Substitutions in an antibody Fv directed at HesB

The binder, an antibody Fv, covered a largely acidic surface made of a helix near the target's N-terminus, the loop following it and parts of neighbouring loops. The target was the Fe-S cluster assembly protein HesB from Streptosporangiaceae. All structures and effects on binding were a prediction model's estimates, presumably reasonable but never measured.

Target sequence: MLTLTDNAVEAIRDLMVGEDVPADAGLRISPKPDEAGTLEVALASTPQAGDQVVEKEDVRVFVAEEAVPILDDKSLDAQPGTPGHPTFRLDRVT

Starting design: VH: QVQLVQSGAEVKKPGASVKVSCKAFGYNFTGDLIHWVRQAPGQGLEWVGWIYPGLNKARYAQKFQGRVTMTRDTSISTAYMELSRLRSDDTAVYYCARADYRKFGGLGSWGQGTMVTVSS VL: DIQMTQSPSSVSASVGDRVTIACQASQYISKYLNWYQQRPGKAPQLLIYAASTLHSGVPSRFSGSGSGTDFTLTINSLQPEDFATYYCQQGRSRPSTFGGGTKLEIK

Backbone model:
């Protein structure tokens, strides 16, 4: 199951506040439809059917069913350098 | 410990403006929302707006749109609320409050309040 | 905007009584409902967050319940210091809105 770092939690929270979304919204990770092997991220107000829901503290990530195998051994991290413009990255977890 | 310290009471005439300050201590000022909430004498709590200091982004209740401006100075961890074209029904105690994300947006820390009196 | 309706608007009770205050949201708010206590002349204080979780230092005689649209604050064994006004607030969607308040008066 995808894990979230503390930096990722804070970055997701910044995005949720910045976009003024409901408290139960989350970051959705899904395959790009026209780029094989590439993932995209977006804020979503609810998970879609079949999404894996990963929660930590007050934030959540919705993982598209197709992306679950790709992310199962990954950790989502973020660079906290530019407020409101976080960069997310995936790190392999052992 | 988290503390919010507000500026002192203000007496204004109708048509004037007021600027209330809220200095934050004991937490990452840019990491949480500051809400502004007012209370007219004998009345309930009324949400005025919020500012997110990290992004300098603010949102106002529709009732105050066009008359309120929320700003901040991150170098001194201070938020401000300015209300213009004051009317007698703007007489209230104005509070700042911190929304703690770990408490699901609960307003866990409140300033002491700033009485603003608008009288002709 | 989500409207928050509290009932009753006031209640008189004796020390030792059990008091229940209701709060209803005009739209689904999940568990994102907060309760505040305001003593006369003081700023409000957070009492309960996420519908049922007691804020640090709050006595166990206070409890909250509910989810979705219907929520309840309960005070067991009312104490003299519980004389105050109580407000609910939804924290799911902005603007974050308050109920009209419930004034608790001690007989």
């Amino acid at each position: 199951m995808l894990t979230l770092t503390d930096n990722a939690v804070e970055a997701i929270r910044d995005l949720m506040v910045g976009e003024d979304v409901p408290a139960d919204a989350g970051l959705r990770i899904s395959p790009k439809p026209d780029e094989a092997g590439t993932l995209e991220v977006a804020l979503a107000s609810t998970p879609q059917a079949g999404d894996q829901v990963v929660e930590k503290e007050d934030v959540r990530v919705f993982v598209a069913e197709e992306a679950v195998p790709i992310l199962d051994d990954k950790s989502l991290d973020a660079q906290p350098g530019t407020p409101g413009h976080p960069t997310f990255r995936l790190d392999r977890v052992t | 410990q988290v503390q919010l310290v507000q500026s002192g009471a203000e007496v204004k005439k109708p048509g004037a403006s007021v600027k209330v300050s809220c200095k934050a201590f004991g937490y990452n000022f840019t990491g949480d929302l500051i809400h502004w909430v007012r209370q007219a004498p004998g009345q309930g709590l009324e949400w005025v707006g919020w500012i997110y200091p990290g992004l300098n982004k603010a949102r106002y209740a529709q009732k105050f749109q066009g008359r309120v401006t929320m700003t901040r100075d991150t170098s001194i961890s201070t938020a401000y609320m300015e209300l213009s074209r004051l009317r007698s029904d703007d007489t209230a105690v104005y509070y700042c409050a911190r929304a703690d994300y770990r408490k699901f947006g609960g307003l866990g820390s409140w300033g002491q309040g700033t009485m603003v009196t608008v009288s002709s | 905007d989500i409207q928050m309706t509290q009932s009753p608007s006031s209640v008189s009770a004796s020390v030792g009584d059990r008091v229940t205050i209701a709060c209803q949201a005009s739209q689904y708010i999940s568990k994102y409902l907060n309760w505040y206590q305001q003593r006369p002349g003081k700023a409000p204080q957070l009492l309960i967050y996420a519908a049922s979780t007691l804020h640090s230092g709050v006595p166990s005689r206070f409890s909250g319940s509910g989810s979705g649209t219907d929520f309840t604050l309960t005070i067991n064994s009312l104490q003299p210091e519980d004389f105050a006004t109580y407000y609910c607030q939804q924290g799911r969607s902005r603007p974050s809105t308050f109920g009209g308040g419930t004034k608790l008066e001690i007989k």

Residues were numbered sequentially along each chain, not by an antibody scheme. Each variant was made from and compared with the baseline, the best design up to that point.

1. Heavy-chain Leu33 to His was paired with heavy-chain Arg102 to Lys. Leu33, in CDR-H1, had grazed target Val17, and Arg102, in CDR-H3, had no lasting target contact. Introducing both gave a decline in predicted binding, and neither was kept. The variant could not be placed confidently on the target, so contacts offered no explanation.

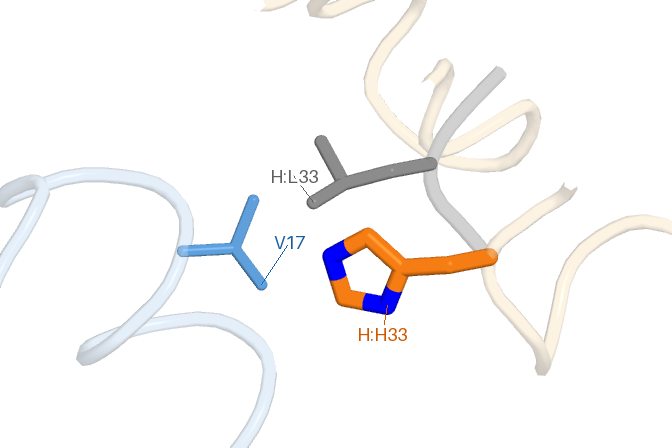
Heavy-chain Leu33 to His beside target Val17, with the old side chain gray, the new one orange and the target blue. Throughout, dashed lines are the polar contacts of just the one model drawn; some don't hold up in repeat predictions, and the text doesn't count them.

2. Heavy-chain Arg102 to His came with light-chain Gly91 to Met in CDR-L3. Only the glycine had touched the target, lightly, at Ala23. Given these substitutions, the model expected diminished binding, and the baseline stood. No reliable arrangement emerged, and neither change could be singled out.

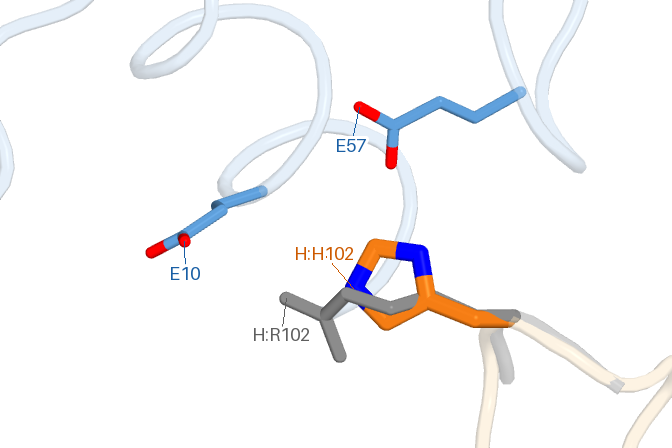
Heavy-chain Arg102 to His, overlaid on the baseline pose, with target Glu10 and Glu57.

3. Light-chain Arg92 to Lys altered a CDR-L3 residue that lay against target Pro22 and Asp24, formed a salt bridge with Asp24 and shared a backbone hydrogen bond with Ala23. The change seemed to hurt modelled binding and was dropped. The pose became uncertain. Since lysine kept the charge, arginine's reach or its broad guanidinium group probably mattered.

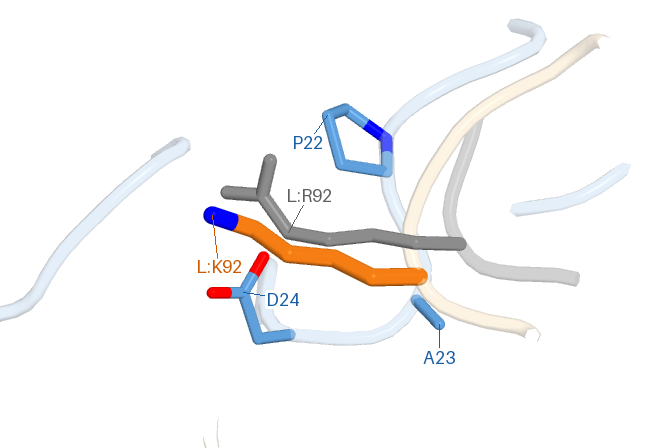
Light-chain Arg92 to Lys with target Pro22, Ala23 and Asp24.

4. Heavy-chain Tyr101 to Leu accompanied light-chain Arg92 to Trp. The CDR-H3 tyrosine had rested against target Arg13 and Asp58, and the arginine had paired with target Asp24. As a result of the substitutions, predicted affinity fell, and both were discarded. The complex was poorly defined, and losing either the ring or the salt bridge could have been responsible.

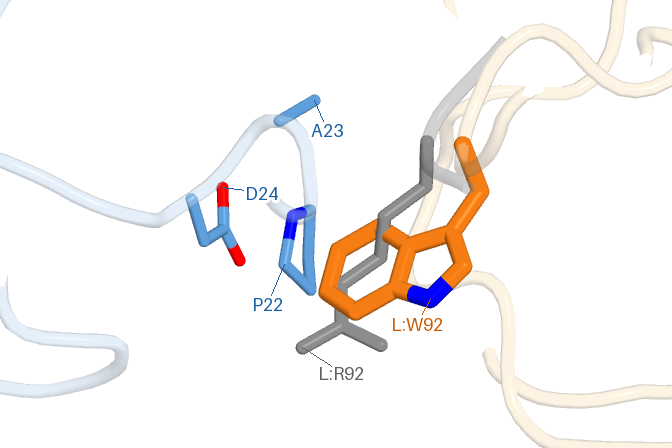
Light-chain Arg92 to Trp with target Pro22, Ala23 and Asp24.

5. Heavy-chain Leu33 to Phe enlarged the residue grazing target Val17, while heavy-chain Arg102 to Lys shortened one with no stable partner. Introducing the pair lowered computed binding, so the baseline remained. No dependable pose resulted. Every variant replacing Arg102 had fared worse, but each had carried a second substitution, leaving its role unresolved.

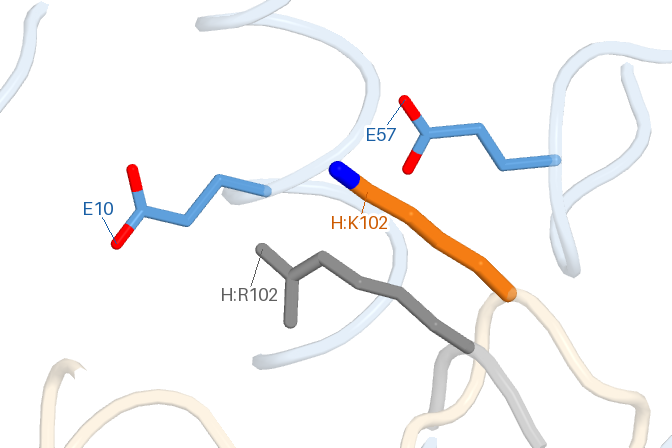
Heavy-chain Arg102 to Lys with target Glu10 and Glu57.

6. Heavy-chain Tyr101 to Ala removed the ring lying against target Arg13 and Asp58. Given this truncation, the model expected weaker binding, and the tyrosine stayed. The Fv had no well-defined position on the target. As the substitution came alone, it suggested that the large side chain helped seat CDR-H3.

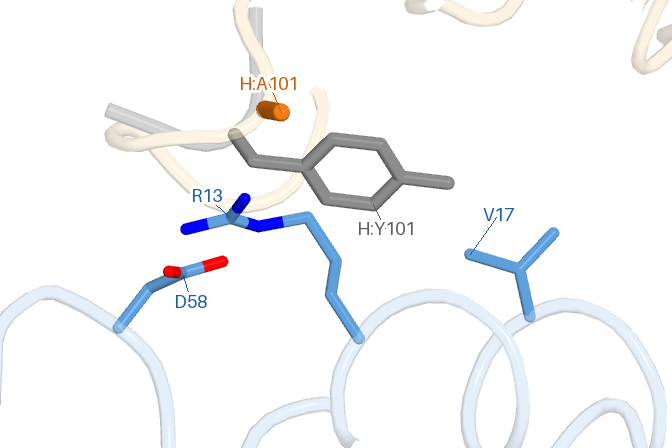
Heavy-chain Tyr101 to Ala, overlaid on the baseline pose, with target Arg13, Val17 and Asp58.

7. Heavy-chain Leu55 to Lys, in CDR-H2, was combined with light-chain Tyr32 to Phe, in CDR-L1. The leucine had touched target Pro83, while the tyrosine had covered target Ala23 and Asp24 and hydrogen-bonded to Arg60. The changes seemed to hurt predicted binding and were not retained. With no trustworthy pose, a charge beside the nonpolar proline and the missing hydroxyl both remained possible causes.

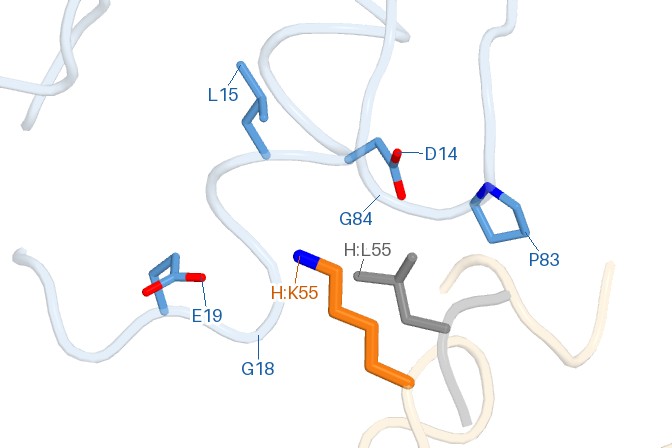
Heavy-chain Leu55 to Lys with target Asp14, Leu15, Gly18, Glu19, Pro83 and Gly84.

8. Light-chain Tyr32 to Asp and Arg92 to Tyr replaced residues that had both contacted target Asp24. As a result, modelled affinity dropped, and the baseline held. The binding geometry was uncertain, although removing a positive charge and adding a negative one beside Asp24 plausibly caused repulsion.

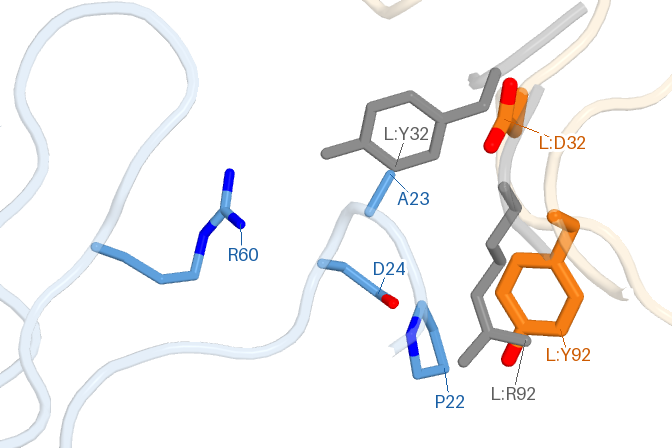
Light-chain Arg92 to Tyr and Tyr32 to Asp, overlaid on the baseline pose, with target Pro22, Ala23, Asp24 and Arg60.

9. Heavy-chain Gly54 to Arg added a side chain at a CDR-H2 position that had no consistent target contact. Introducing it gave a large improvement in predicted binding, and this variant became the baseline. Arg54 lay against target Glu10 and Asp14 and formed salt bridges with both. These acids sat about one helical turn apart, an arrangement that probably suited a long cationic side chain able to span them.

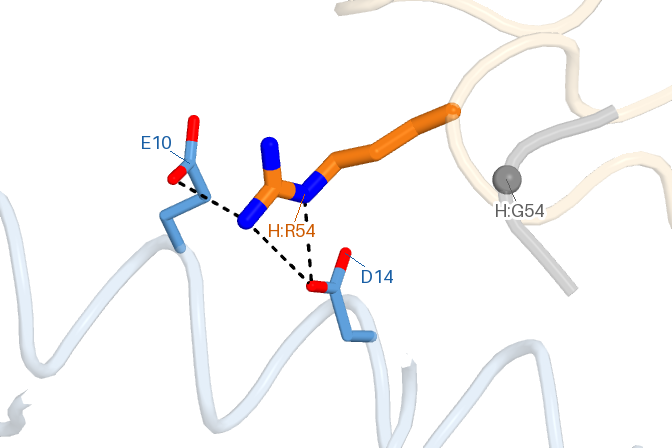
Heavy-chain Gly54 to Arg with target Glu10 and Asp14.

10. Light-chain Tyr32 to Phe was paired with light-chain Arg92 to Tyr. In the new baseline, Tyr32 covered target Ala23 and Asp24, and Arg92 held its salt bridge to Asp24. Given both substitutions, the model expected essentially unaltered binding, and neither was adopted. Phe32 preserved the packing, while Tyr92 kept the backbone bond to target Ala23 and hydrogen-bonded to Asp24, perhaps offsetting the lost salt bridge. Heavy-chain Arg59 lost its packing against target Asp20, and light-chain Arg94 its bond to the target Val21 backbone.

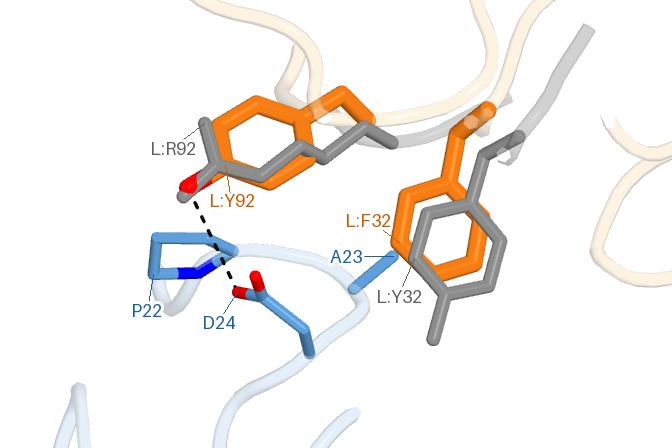
Light-chain Arg92 to Tyr and Tyr32 to Phe with target Pro22, Ala23 and Asp24.

11. Light-chain Tyr32 to Phe, over target Ala23 and Asp24, came with light-chain Pro95 to Arg, at a CDR-L3 position without a regular target contact. The changes seemed to help predicted binding, and both joined heavy-chain Arg54 in the baseline. Phe32 packed as before, and Arg95 only brushed target Asp20. Neighbouring light-chain Arg94 gave up its salt bridge to Asp20, settled against target Met16 and Val17, and hydrogen-bonded to the Met16 backbone. Replacing the rigid proline may have let the loop adjust, but neither substitution was tested alone.

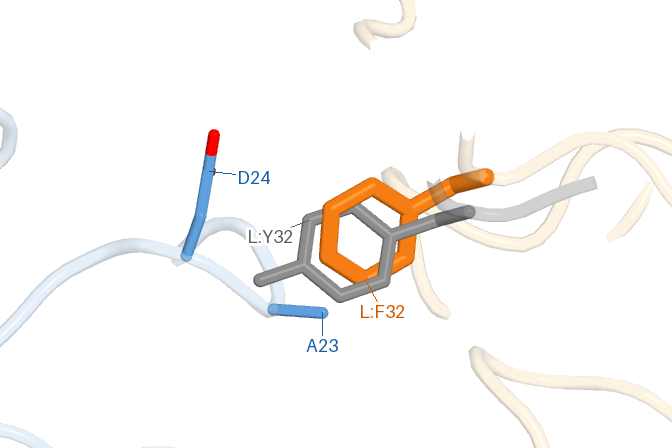
Light-chain Tyr32 to Phe with target Ala23 and Asp24.

12. Heavy-chain Arg54 to Tyr replaced the residue bridging target Glu10 and Asp14. As a result, much predicted affinity was lost, and the arginine stayed. Tyr54 leaned on target Asp14 and Pro83 without salt bridges, while heavy-chain Leu55 lost its packing against Asp14, and heavy-chain Tyr101 against target Glu57 and Asp58. Bulk alone apparently could not replace the positive charge.

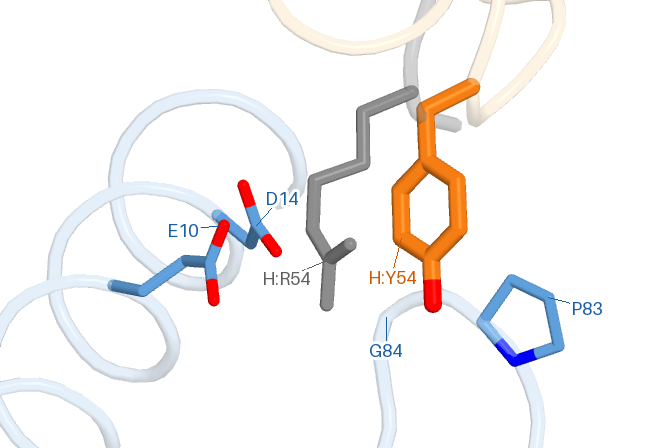
Heavy-chain Arg54 to Tyr with target Glu10, Asp14, Pro83 and Gly84.

13. Light-chain Arg92 to Tyr, made alone, exchanged the salt-bridge partner of target Asp24. Introducing it brought a decline in computed binding, and it was set aside. Tyr92 retained the packing and the backbone bond but formed no hydrogen bond to Asp24, and light-chain Arg94 no longer packed against target Met16 and Val17. The missing polar link to Asp24 may have distinguished this variant from variant 10.

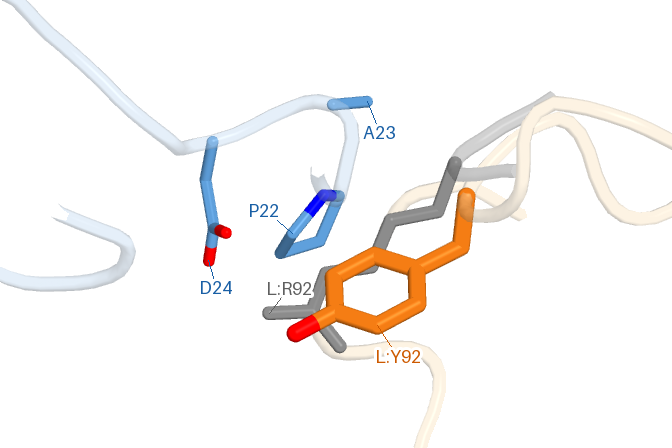
Light-chain Arg92 to Tyr with target Pro22, Ala23 and Asp24.

14. Light-chain Ser30 to Asn lengthened a CDR-L1 residue that had just reached target Asp24. Given this substitution, the model expected about the same binding, so the serine remained. Asn30 hydrogen-bonded to Asp24, but a bond at the interface rim may have done little more than replace one to water.

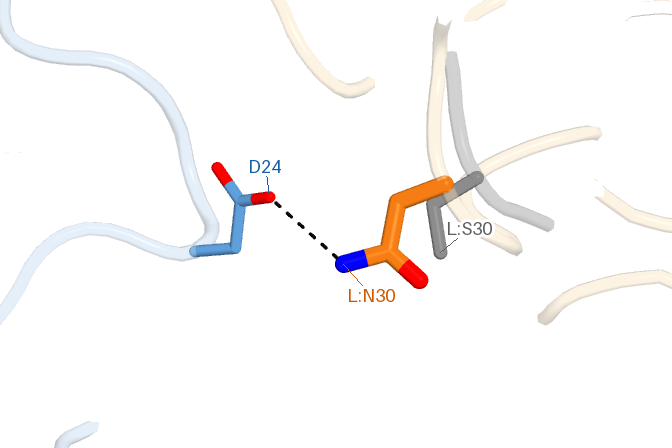
Light-chain Ser30 to Asn with target Asp24.

15. Heavy-chain Gly106 to Ala, at a CDR-H3 position with no lasting contact, accompanied light-chain Arg92 to Tyr, at the salt bridge to target Asp24. The changes seemed to do little to modelled binding and were not carried forward. Ala106 gained no contact, and Tyr92 hydrogen-bonded to Asp24. Heavy-chain Phe104 met target Asp58, while light-chain Arg94 lost its packing against target Met16 and its bond to Val21. As in variant 10, tyrosine appeared tolerable when it bonded to Asp24, though Ala106 might have contributed indirectly.

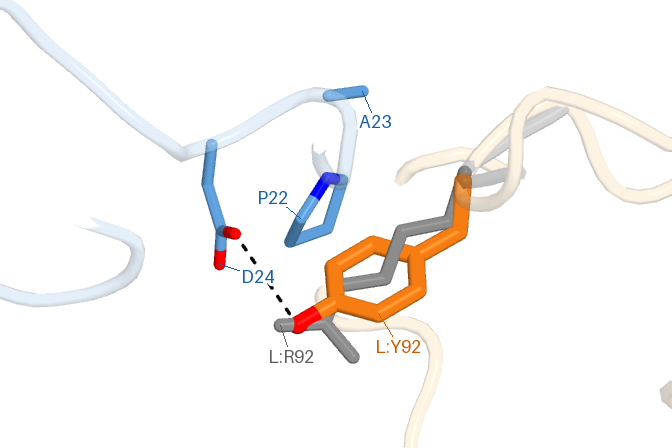
Light-chain Arg92 to Tyr with target Pro22, Ala23 and Asp24.

16. Heavy-chain Tyr101 to Arg was combined with heavy-chain Gly106 to Leu. The tyrosine lay against target Arg13, Glu57 and Asp58 and hydrogen-bonded to Glu57, whereas the glycine had no stable contact. As a result of the pair, predicted affinity decreased, and the baseline stood. Arg101 formed salt bridges with target Glu10 and Glu57 but pressed close to the positive Arg13. Leu106 found no partner, and light-chain Arg94 lost its packing against target Met16. Repulsion and loss of the ring may have outweighed the new bridges, although a cost from Leu106 could not be excluded.

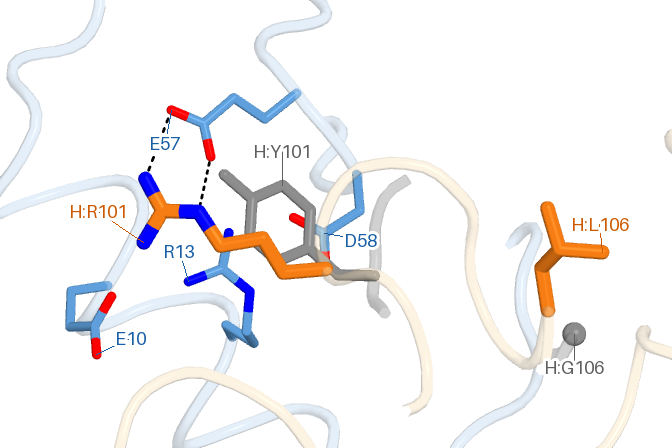
Heavy-chain Tyr101 to Arg and Gly106 to Leu with target Glu10, Arg13, Glu57 and Asp58.

17. Heavy-chain Arg59 to Glu, in CDR-H2, came with light-chain Arg95 to Gln. Arg59 had formed a salt bridge with target Asp20, which Arg95 had brushed. Introducing both weakened predicted binding, and neither was kept. Neither new residue engaged the target, heavy-chain Lys57 lost its bond to the target Gly18 backbone, and light-chain Arg94 shifted its contacts toward target Glu19 and Asp20. Removing positive charge around Asp20 was a likely cause.

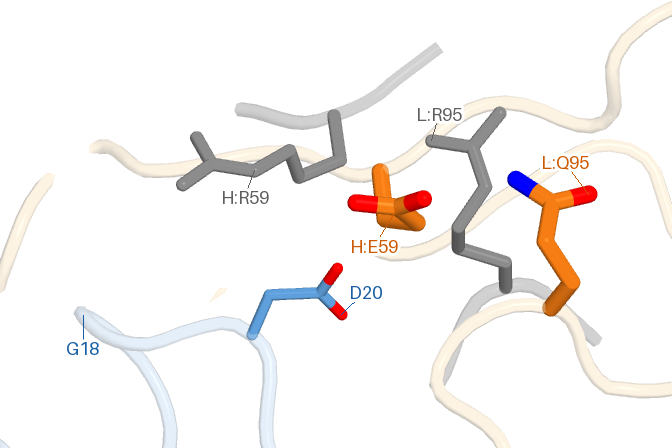
Heavy-chain Arg59 to Glu and light-chain Arg95 to Gln with target Gly18 and Asp20.

18. Heavy-chain Leu33 to Phe was paired with heavy-chain Lys57 to Ala. The leucine had grazed target Val17, and the CDR-H2 lysine had rested on target Gly18 and bonded to its backbone. Given these substitutions, the model expected diminished binding, and both were dropped. Phe33 packed against Val17, Ala57 merely skimmed it, and heavy-chain Arg59 bonded to its backbone. Those gains apparently did not repay the loss of the Gly18 contacts and of light-chain Arg94's hold on target Met16 and Val17.

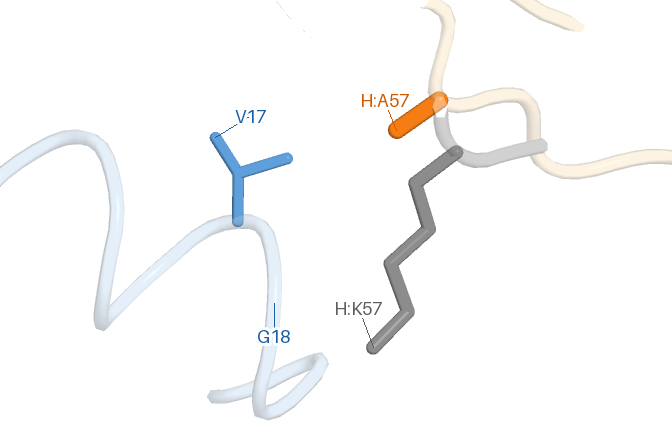
Heavy-chain Lys57 to Ala with target Val17 and Gly18.

The best design was variant 11, carrying heavy-chain Gly54 to Arg with light-chain Tyr32 to Phe and Pro95 to Arg. Its predicted binding was far better than that of the starting design, and its interface was modelled with moderate confidence.

Final design: VH: QVQLVQSGAEVKKPGASVKVSCKAFGYNFTGDLIHWVRQAPGQGLEWVGWIYPRLNKARYAQKFQGRVTMTRDTSISTAYMELSRLRSDDTAVYYCARADYRKFGGLGSWGQGTMVTVSS VL: DIQMTQSPSSVSASVGDRVTIACQASQYISKFLNWYQQRPGKAPQLLIYAASTLHSGVPSRFSGSGSGTDFTLTINSLQPEDFATYYCQQGRSRRSTFGGGTKLEIK

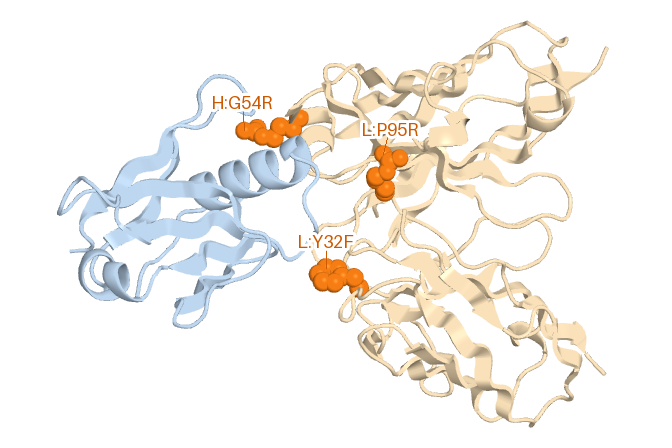
The final complex, with the target pale blue, the binder pale orange and the side chains differing from the start as orange spheres.

Overall, the predictions favored long, positive side chains facing the target's acids. The clearest case was heavy-chain Arg54 at target Glu10 and Asp14, followed by light-chain Arg92 at target Asp24 and, less directly tested, heavy-chain Arg59 at target Asp20. They also favored tyrosine at heavy-chain position 101, where target Arg13 interrupted the acidic surface. Heavy-chain Lys57 and light-chain Arg94 supplied hydrogen bonds to the target backbone, while heavy-chain Leu55 and light-chain Phe32 supplied nonpolar packing. Heavy-chain Trp50 and Tyr52 covered target Val17 but, like Arg94, were never varied. The predictions argued against acidic residues near target Asp20 or Asp24, a positive charge beside target Arg13, and trimming contacting side chains to alanine, though several of these lessons rested on paired substitutions.